# Mutating a minibinder against a Rotaria sordida esterase domain protein

The target was an SGNH hydrolase-type esterase domain-containing protein from Rotaria sordida.

Target sequence: MASKCRMFKVNISNIINVELIAKSECNCERMAELMASVEGKSKLNDTSVVLFSLGTNDIAQLGVDLTLKRCQWLIEYTRRNFSGIQTIGWMKLSPRWKPSRFFSGHEFANLHHEFNDRLYVLSKEINIDVIDAKLQTEDIRVQDGLHPTLSSGRQKFENVQQQWFAQQAMHVSKTTVQQLQQQQHNRRTIITTTII

Starting binder sequence: MTDEELDRRDAEAAARFIVALARALGFPVRVLPPVSRRSLRYQIDPPREHGSGPLVVEFEERSDGEIVVTVYTPEEAEEARRRR

Predicted structure:
Amino acid sequence: MASKCRMFKVNISNIINVELIAKSECNCERMAELMASVEGKSKLNDTSVVLFSLGTNDIAQLGVDLTLKRCQWLIEYTRRNFSGIQTIGWMKLSPRWKPSRFFSGHEFANLHHEFNDRLYVLSKEINIDVIDAKLQTEDIRVQDGLHPTLSSGRQKFENVQQQWFAQQAMHVSKTTVQQLQQQQHNRRTIITTTII
Amino acid sequence: MTDEELDRRDAEAAARFIVALARALGFPVRVLPPVSRRSLRYQIDPPREHGSGPLVVEFEERSDGEIVVTVYTPEEAEEARRRR
């Protein structure tokens, strides 16, 4: 069975478009492939704001060091190929105890913590925002050890994303409204996320 | 009800995110009556300076699992509802 991929484009005003990109079992390399595709390029060419929610699958295969290099590579790739993007964010990884081929569930607490700390340091070098949903162990589904619960985990995860995008979209839309009053338009705010 | 049962519809997840984002931007959002069991409909009222009136957003999950999102004016949404 092929990995599930969903791409949605929704206008919530004449100047704000929202795109959701959700790909199962996604990692940095697979996200870049999706972004390089005809459909990905079409959706991202006029994007101003991107939020990545990636890394746990990379860590599961590569460990923290190589994953951080992959994150930096993806951000550089994004900026080279989509020059309209003004702001990039990256979600901190949430608690995980689902094992992988190379790491036990117990090990993942340390791996995600180390990744998050080093991502924050890296973020200052490469000028990205690091967004923390502040998920705790009780916010993760007991039976899979990976995905947020519907009650609290999902709500925290989505709330922090929505607040961050709203802040970015307010700034971008204010500029675009001024341009429309001068008969110049076509600014979009596009949200890109990977559903874990 | 399990988290998996509540997450089963991808259309609900997409709608939840879009509606909450619109509300976070300060756009009023109203839930509209569904036109079918597989559709979700919302009216979003963006600010007038965005150059638009109210928008109706419909999230429909098709029988093959594909999710289709359509944006209408209120007049277009009413016409589309009548055609069913």

All structures and binding effects described here came from computation rather than measurement.

1. The first mutant changed the binder's D to Y at position 10 and H to F at position 50, which seemed, in the prediction, to hurt binding severely. D10, in the first helix, had formed a salt bridge with target R6, while the loop residue H50 had hydrogen-bonded to target S13 and rested against I15 and I16. Neither new side chain could keep its predecessor's polar interaction, but the mutant could not be placed reliably and the cause remained open.

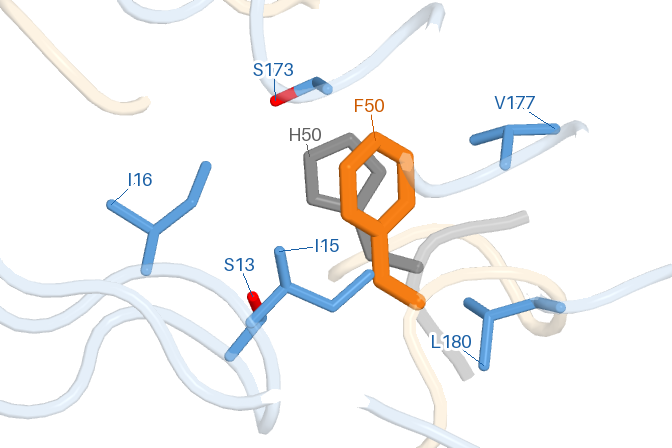
H to F at position 50 near target S13, I15 and I16, with the old side chain gray, the new one orange and target residues blue. In every panel, a dashed line is a polar contact in that particular model; the text counts only contacts that most of the models share.

2. For E to D at position 4, A to S at position 14 and E to M at position 49, the predicted effect was unfavorable. Position 4 made no lasting contact in either form, and M49 lay against target V177 as E49 had. A14, in the first helix, had packed against target F8, whereas S14 only grazed F8 and L20. A small polar group may have suited this hydrophobic patch poorly.

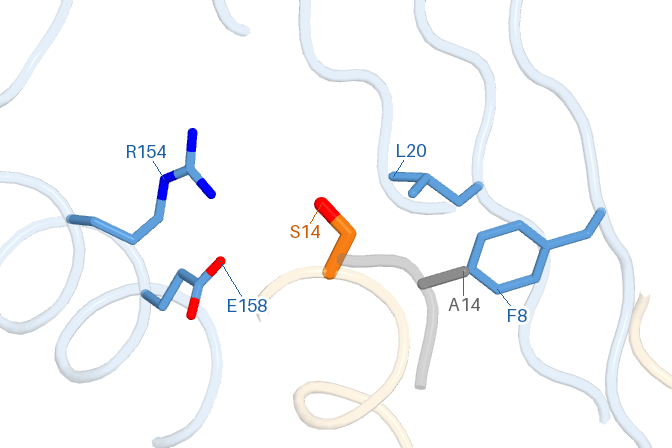
A to S at position 14, with target F8 and L20.

3. Engineered into the current lead, still the starting binder, E to T at position 4, A to S at position 20 and P to S at position 46 greatly loosened predicted binding. No dependable complex emerged. Helical A20 had contacted target Q162, and P46 had lain against target S13. Serine favors helices less than alanine and restrains loops less than proline, so either mutation might have unsettled the binder.

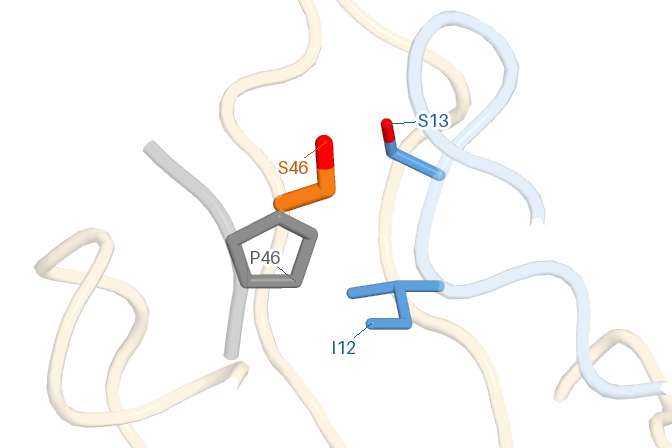
P to S at position 46, with target I12 and S13.

4. Swapping in D to S at position 10 and L to P at position 21 gave a much weaker predicted binder, with no reliable placement. Serine could not retain the salt bridge to target R6. L21 had nestled among target V18, Q162, F165, A166 and I191, and proline probably both removed that packing and distorted the first helix.

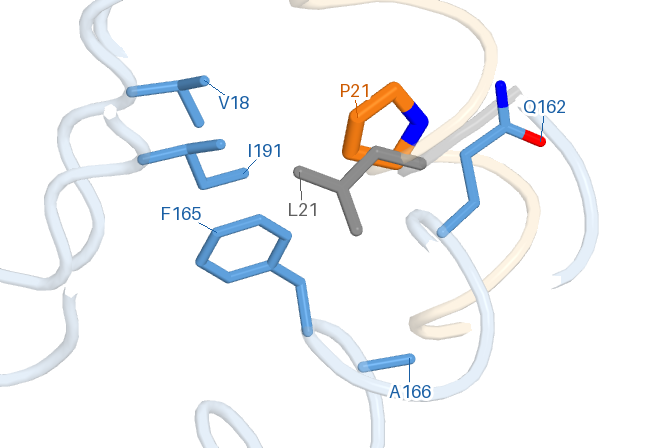
L to P at position 21, overlaid on the earlier pose with target V18, F165 and A166.

5. Changing E to I at position 4, R to P at position 16 and S to R at position 52 appeared very harmful to modelled binding. R16 had formed a salt bridge with target E158, though close to the like-charged R154, and S52 had touched target N14. The mutant's position was uncertain. Another proline within the helix was a plausible cause, as was a bulky arginine in the loop.

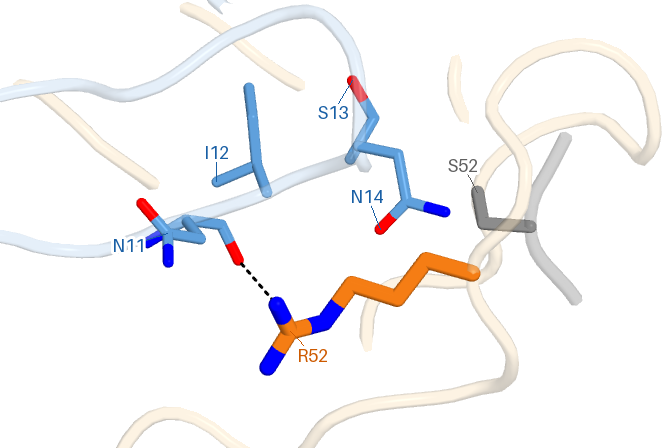
S to R at position 52, with target S13 and N14.

6. The computed effect of D to N at position 7 and D to E at position 10 was essentially null. D7 had only brushed target R154, whereas N7 hydrogen-bonded to target K4 and R6. The longer E10 kept the salt bridge to R6 and also lay against it. These additional contacts brought no clear advantage, and the starting binder remained the current lead.

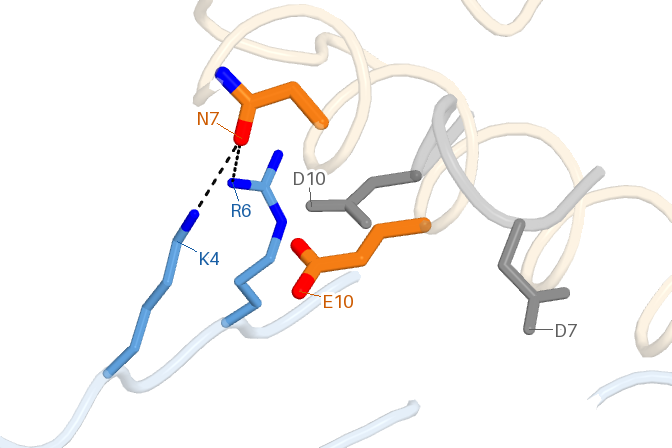
D to N at position 7 and D to E at position 10, with target K4 and R6 and the old binder overlaid on the new pose.

7. Introduced together, R to D at position 16, H to Y at position 50 and F to W at position 59 sharply weakened predicted binding. Aspartate put a negative charge where R16 had paired with target E158. Tyrosine replaced the histidine bonded to target S13, and tryptophan enlarged a strand residue that had scarcely reached target V10. Without a trustworthy complex, these liabilities could not be separated.

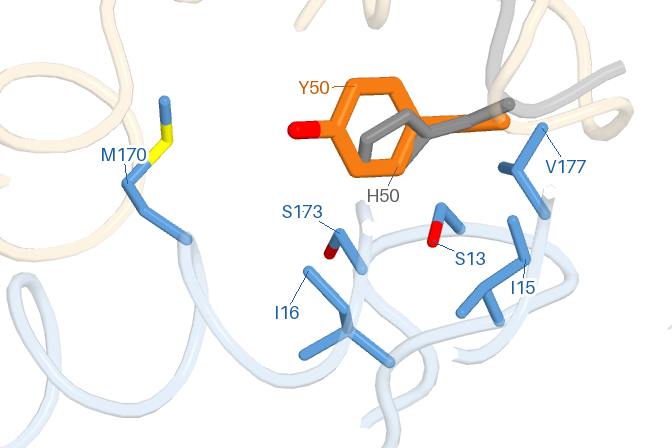
H to Y at position 50, with target S13, I15 and I16.

8. With A to H at position 14, F to W at position 27 and V to S at position 71, the binder was predicted to be much stronger. H14 kept the contact with target F8, extended to V18, E19 and L20, and hydrogen-bonded to the V18 backbone. In a binder loop, W27 retained the contacts with target I12 and I16 and added S13. On the fourth strand, S71 hydrogen-bonded to the backbone of target N11, which valine had only skimmed. Pairing side chains with available backbone groups may have helped, although no mutation was tested alone. This mutant became the current lead.

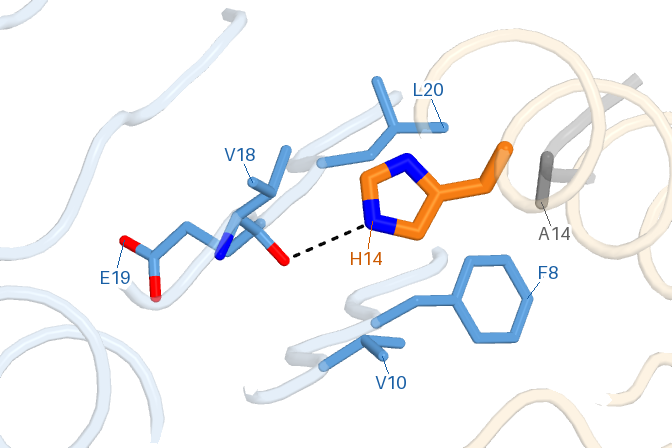
A to H at position 14, with target F8, V18, E19 and L20.

9. The pair H to F at position 50 and I to V at position 67 seemed to damage predicted binding badly. Position 67 stayed clear of the target. F50 still touched target S13, I15 and I16, reached S173 and made a backbone hydrogen bond with N14, but the hydrogen bond to S13 was gone. Binder I44 also lost contact with target I12. Broader packing apparently did not make up for the histidine's polar interaction.

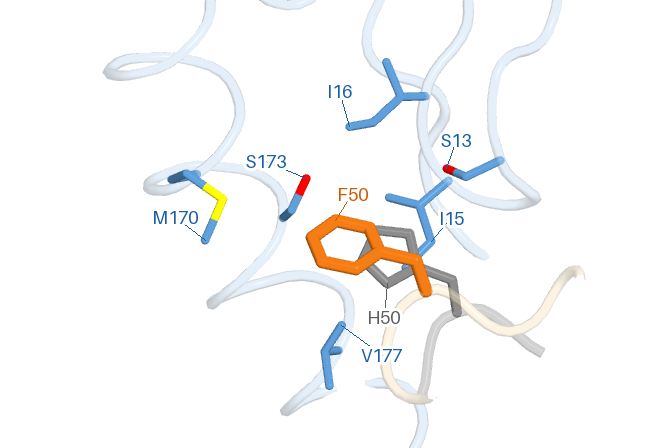
H to F at position 50, with target S13, I15, I16 and S173.

10. For D to E at position 10 and L to M at position 21, the computed effect was strongly unfavorable, and no reliable complex formed. E10 had been tolerated in mutant 6, albeit with different partners, so suspicion fell on M21. Flexible methionine may have fitted against target V18, F165 and A166 less well than branched leucine.

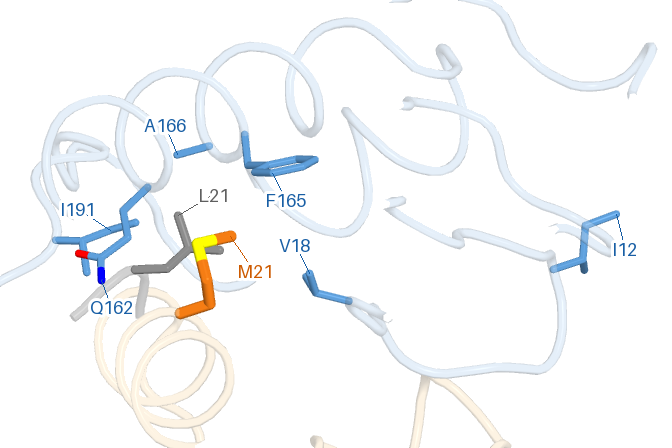
L to M at position 21, with target V18, F165 and A166.

11. Built into the current lead, D to Y at position 10 and V to A at position 19 tightened predicted binding. Y10 gave up the salt bridge but spread across target R6, F8, L20, A22 and I196, while binder D3 and D7 took up salt bridges to R6. Position 19 had no persistent target contact before or after. The ring plausibly added packing while neighboring acids satisfied the charge. Y10 had fared badly in mutant 1, but on another background and alongside F50. Both mutations were carried forward.

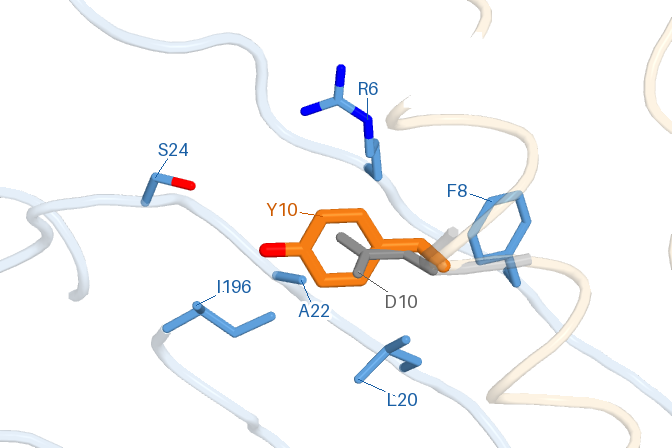
D to Y at position 10, with target R6, F8, L20, A22 and I196.

12. Substituting A to L at position 20 and I to Y at position 44 left a far weaker predicted binder that could not be positioned with confidence. A20 had sat against target Q162, and I44, on the second strand, against target I12. Both replacements were larger, so crowding was a possible explanation at either site.

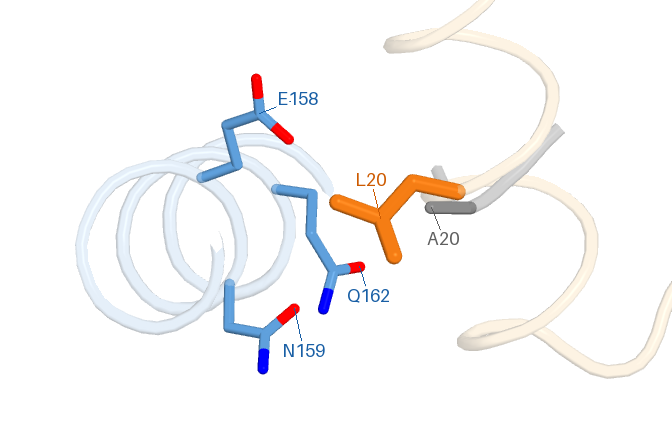
A to L at position 20, overlaid on the earlier pose with target E158, N159 and Q162.

13. Together, D to Q at position 7, F to Y at position 17 and S to H at position 52 appeared to impair modelled binding severely. D7 had formed salt bridges with target K4 and R6, F17 had lain among target V18, Q161, Q162 and F165, and S52 had hydrogen-bonded to the target's N14 backbone. Lost charge, a buried hydroxyl or a crowded loop could each have contributed, but the mutant's placement was too uncertain to tell.

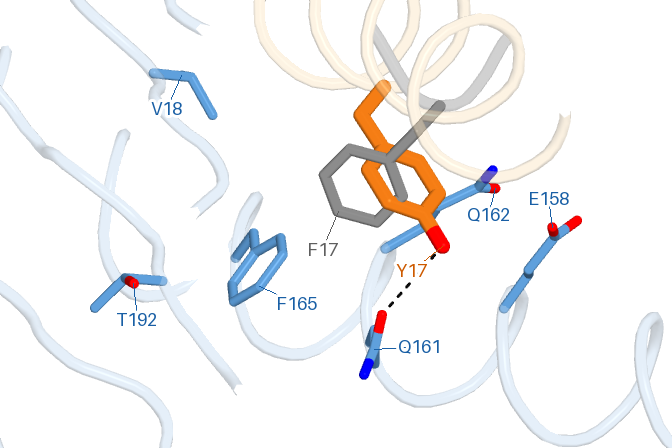
F to Y at position 17, with target V18, Q161, Q162 and F165.

14. The predicted effect of L to Q at position 6 and G to T at position 51 was markedly unfavorable. Q6 exchanged leucine's packing against target R6 for a hydrogen bond to S24. T51 hardly touched the target and lacked glycine's backbone hydrogen bond to N14. Binder D3 and D7 lost their salt bridges to target R6 and K4, respectively, and H50 slipped off target I16. New hydrogen bonds apparently could not offset these losses, and the loop may have needed glycine's conformational freedom.

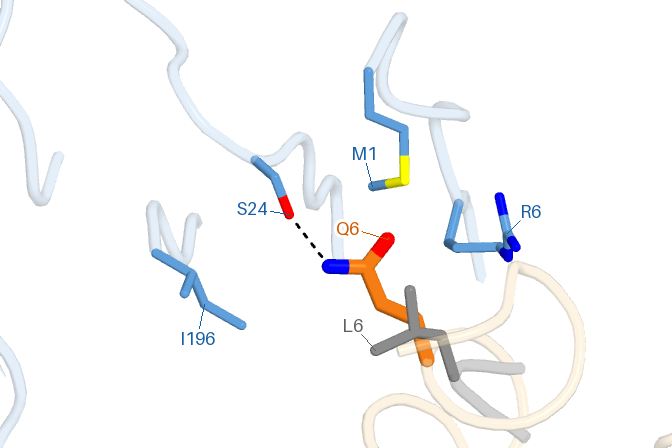
L to Q at position 6, with target R6 and S24.

15. Placed in the current lead, R to Y at position 9 and I to V at position 67 strengthened predicted binding. R9, in the first helix, had made no lasting contact, whereas Y9 lay against L150 in a target loop. Position 67 again stayed off the target. The new hydrophobic contact was the likelier explanation, though it was not isolated, and V67 now looked less suspect in mutant 9. This mutant became the current lead.

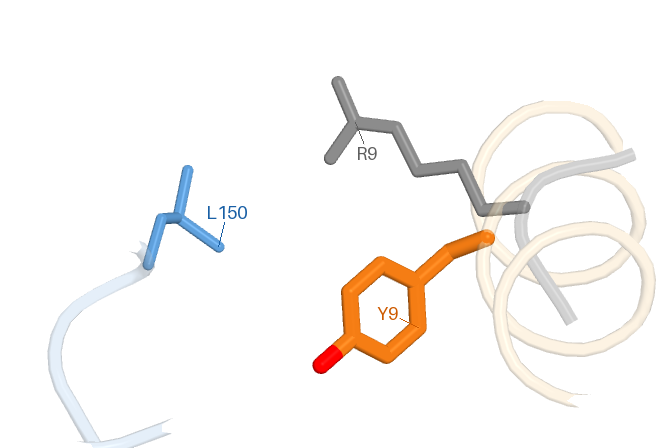
R to Y at position 9, with target L150.

16. With I to A at position 18 and H to F at position 50 swapped in, the predicted binder was much weaker and had no dependable placement. Helical I18 had covered target V10 and V18, and alanine probably left a gap there. Phenylalanine also could not reproduce the histidine side chain's hydrogen bond to target S13.

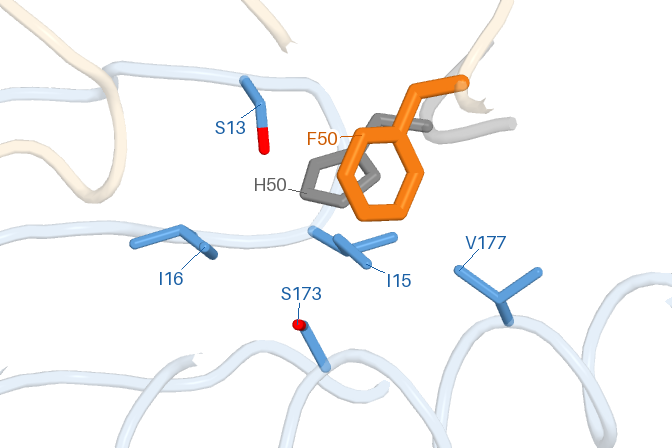
H to F at position 50, overlaid on the earlier pose with target S13, I15 and I16.

17. Combining H to F at position 50 with S to P at position 63 seemed to hurt predicted binding greatly. Loop position 63 did not engage the target in either form. F50 again reached target S173 but lost the hydrogen bond to S13, and binder S52 lost its bond to the target's N14 backbone. Although position 50 was never mutated alone, the recurring pattern suggested that histidine helped anchor this loop.

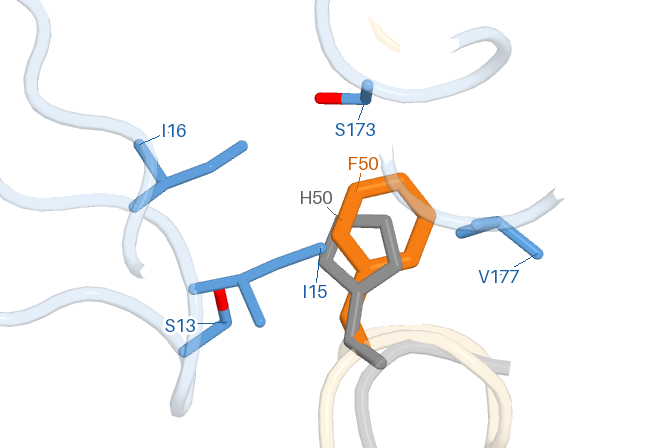
H to F at position 50, with target S13, I15, I16 and S173.

Mutant 15 was the best design overall, with a confidently modelled interface and much better predicted binding than the start. It carried the new residues Y9, Y10, H14, A19, W27, V67 and S71.

Final binder sequence: MTDEELDRYYAEAHARFIAALARALGWPVRVLPPVSRRSLRYQIDPPREHGSGPLVVEFEERSDGEVVVTSYTPEEAEEARRRR

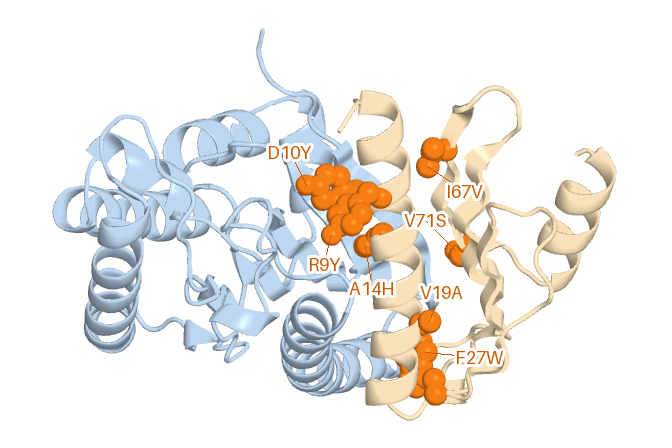
The final complex, with the target pale blue, the binder pale orange and side chains that differ from the start as orange spheres.

The predictions favored a first helix that laid hydrophobic side chains across the target's strands and an adjoining helix. Binder F17, I18, L21 and L25 covered target V10, V18, F165, A166 and M170, with a small A20 against Q162. The improved designs added aromatic rings at positions 9 and 10, facing target L150 and the surface around R6 and L20, while acidic D3 and D7 met the basic patch of K4 and R6. They also carried H14 and S71, which hydrogen-bonded to the target backbone at V18 and N11, and a large W27 against I12 and I16. Near target S13 and N14, the predictions favored keeping the compact, hydrogen-bonding loop of H50, G51 and S52.

Disfavored designs contained proline within the first helix, serine at position 14, replacements at 17, 18, 20 or 21, phenylalanine or tyrosine at 50, or larger residues at 51 and 52. Because every mutant combined several mutations, these preferences remained inferences, with the retention of H50 the most consistently supported.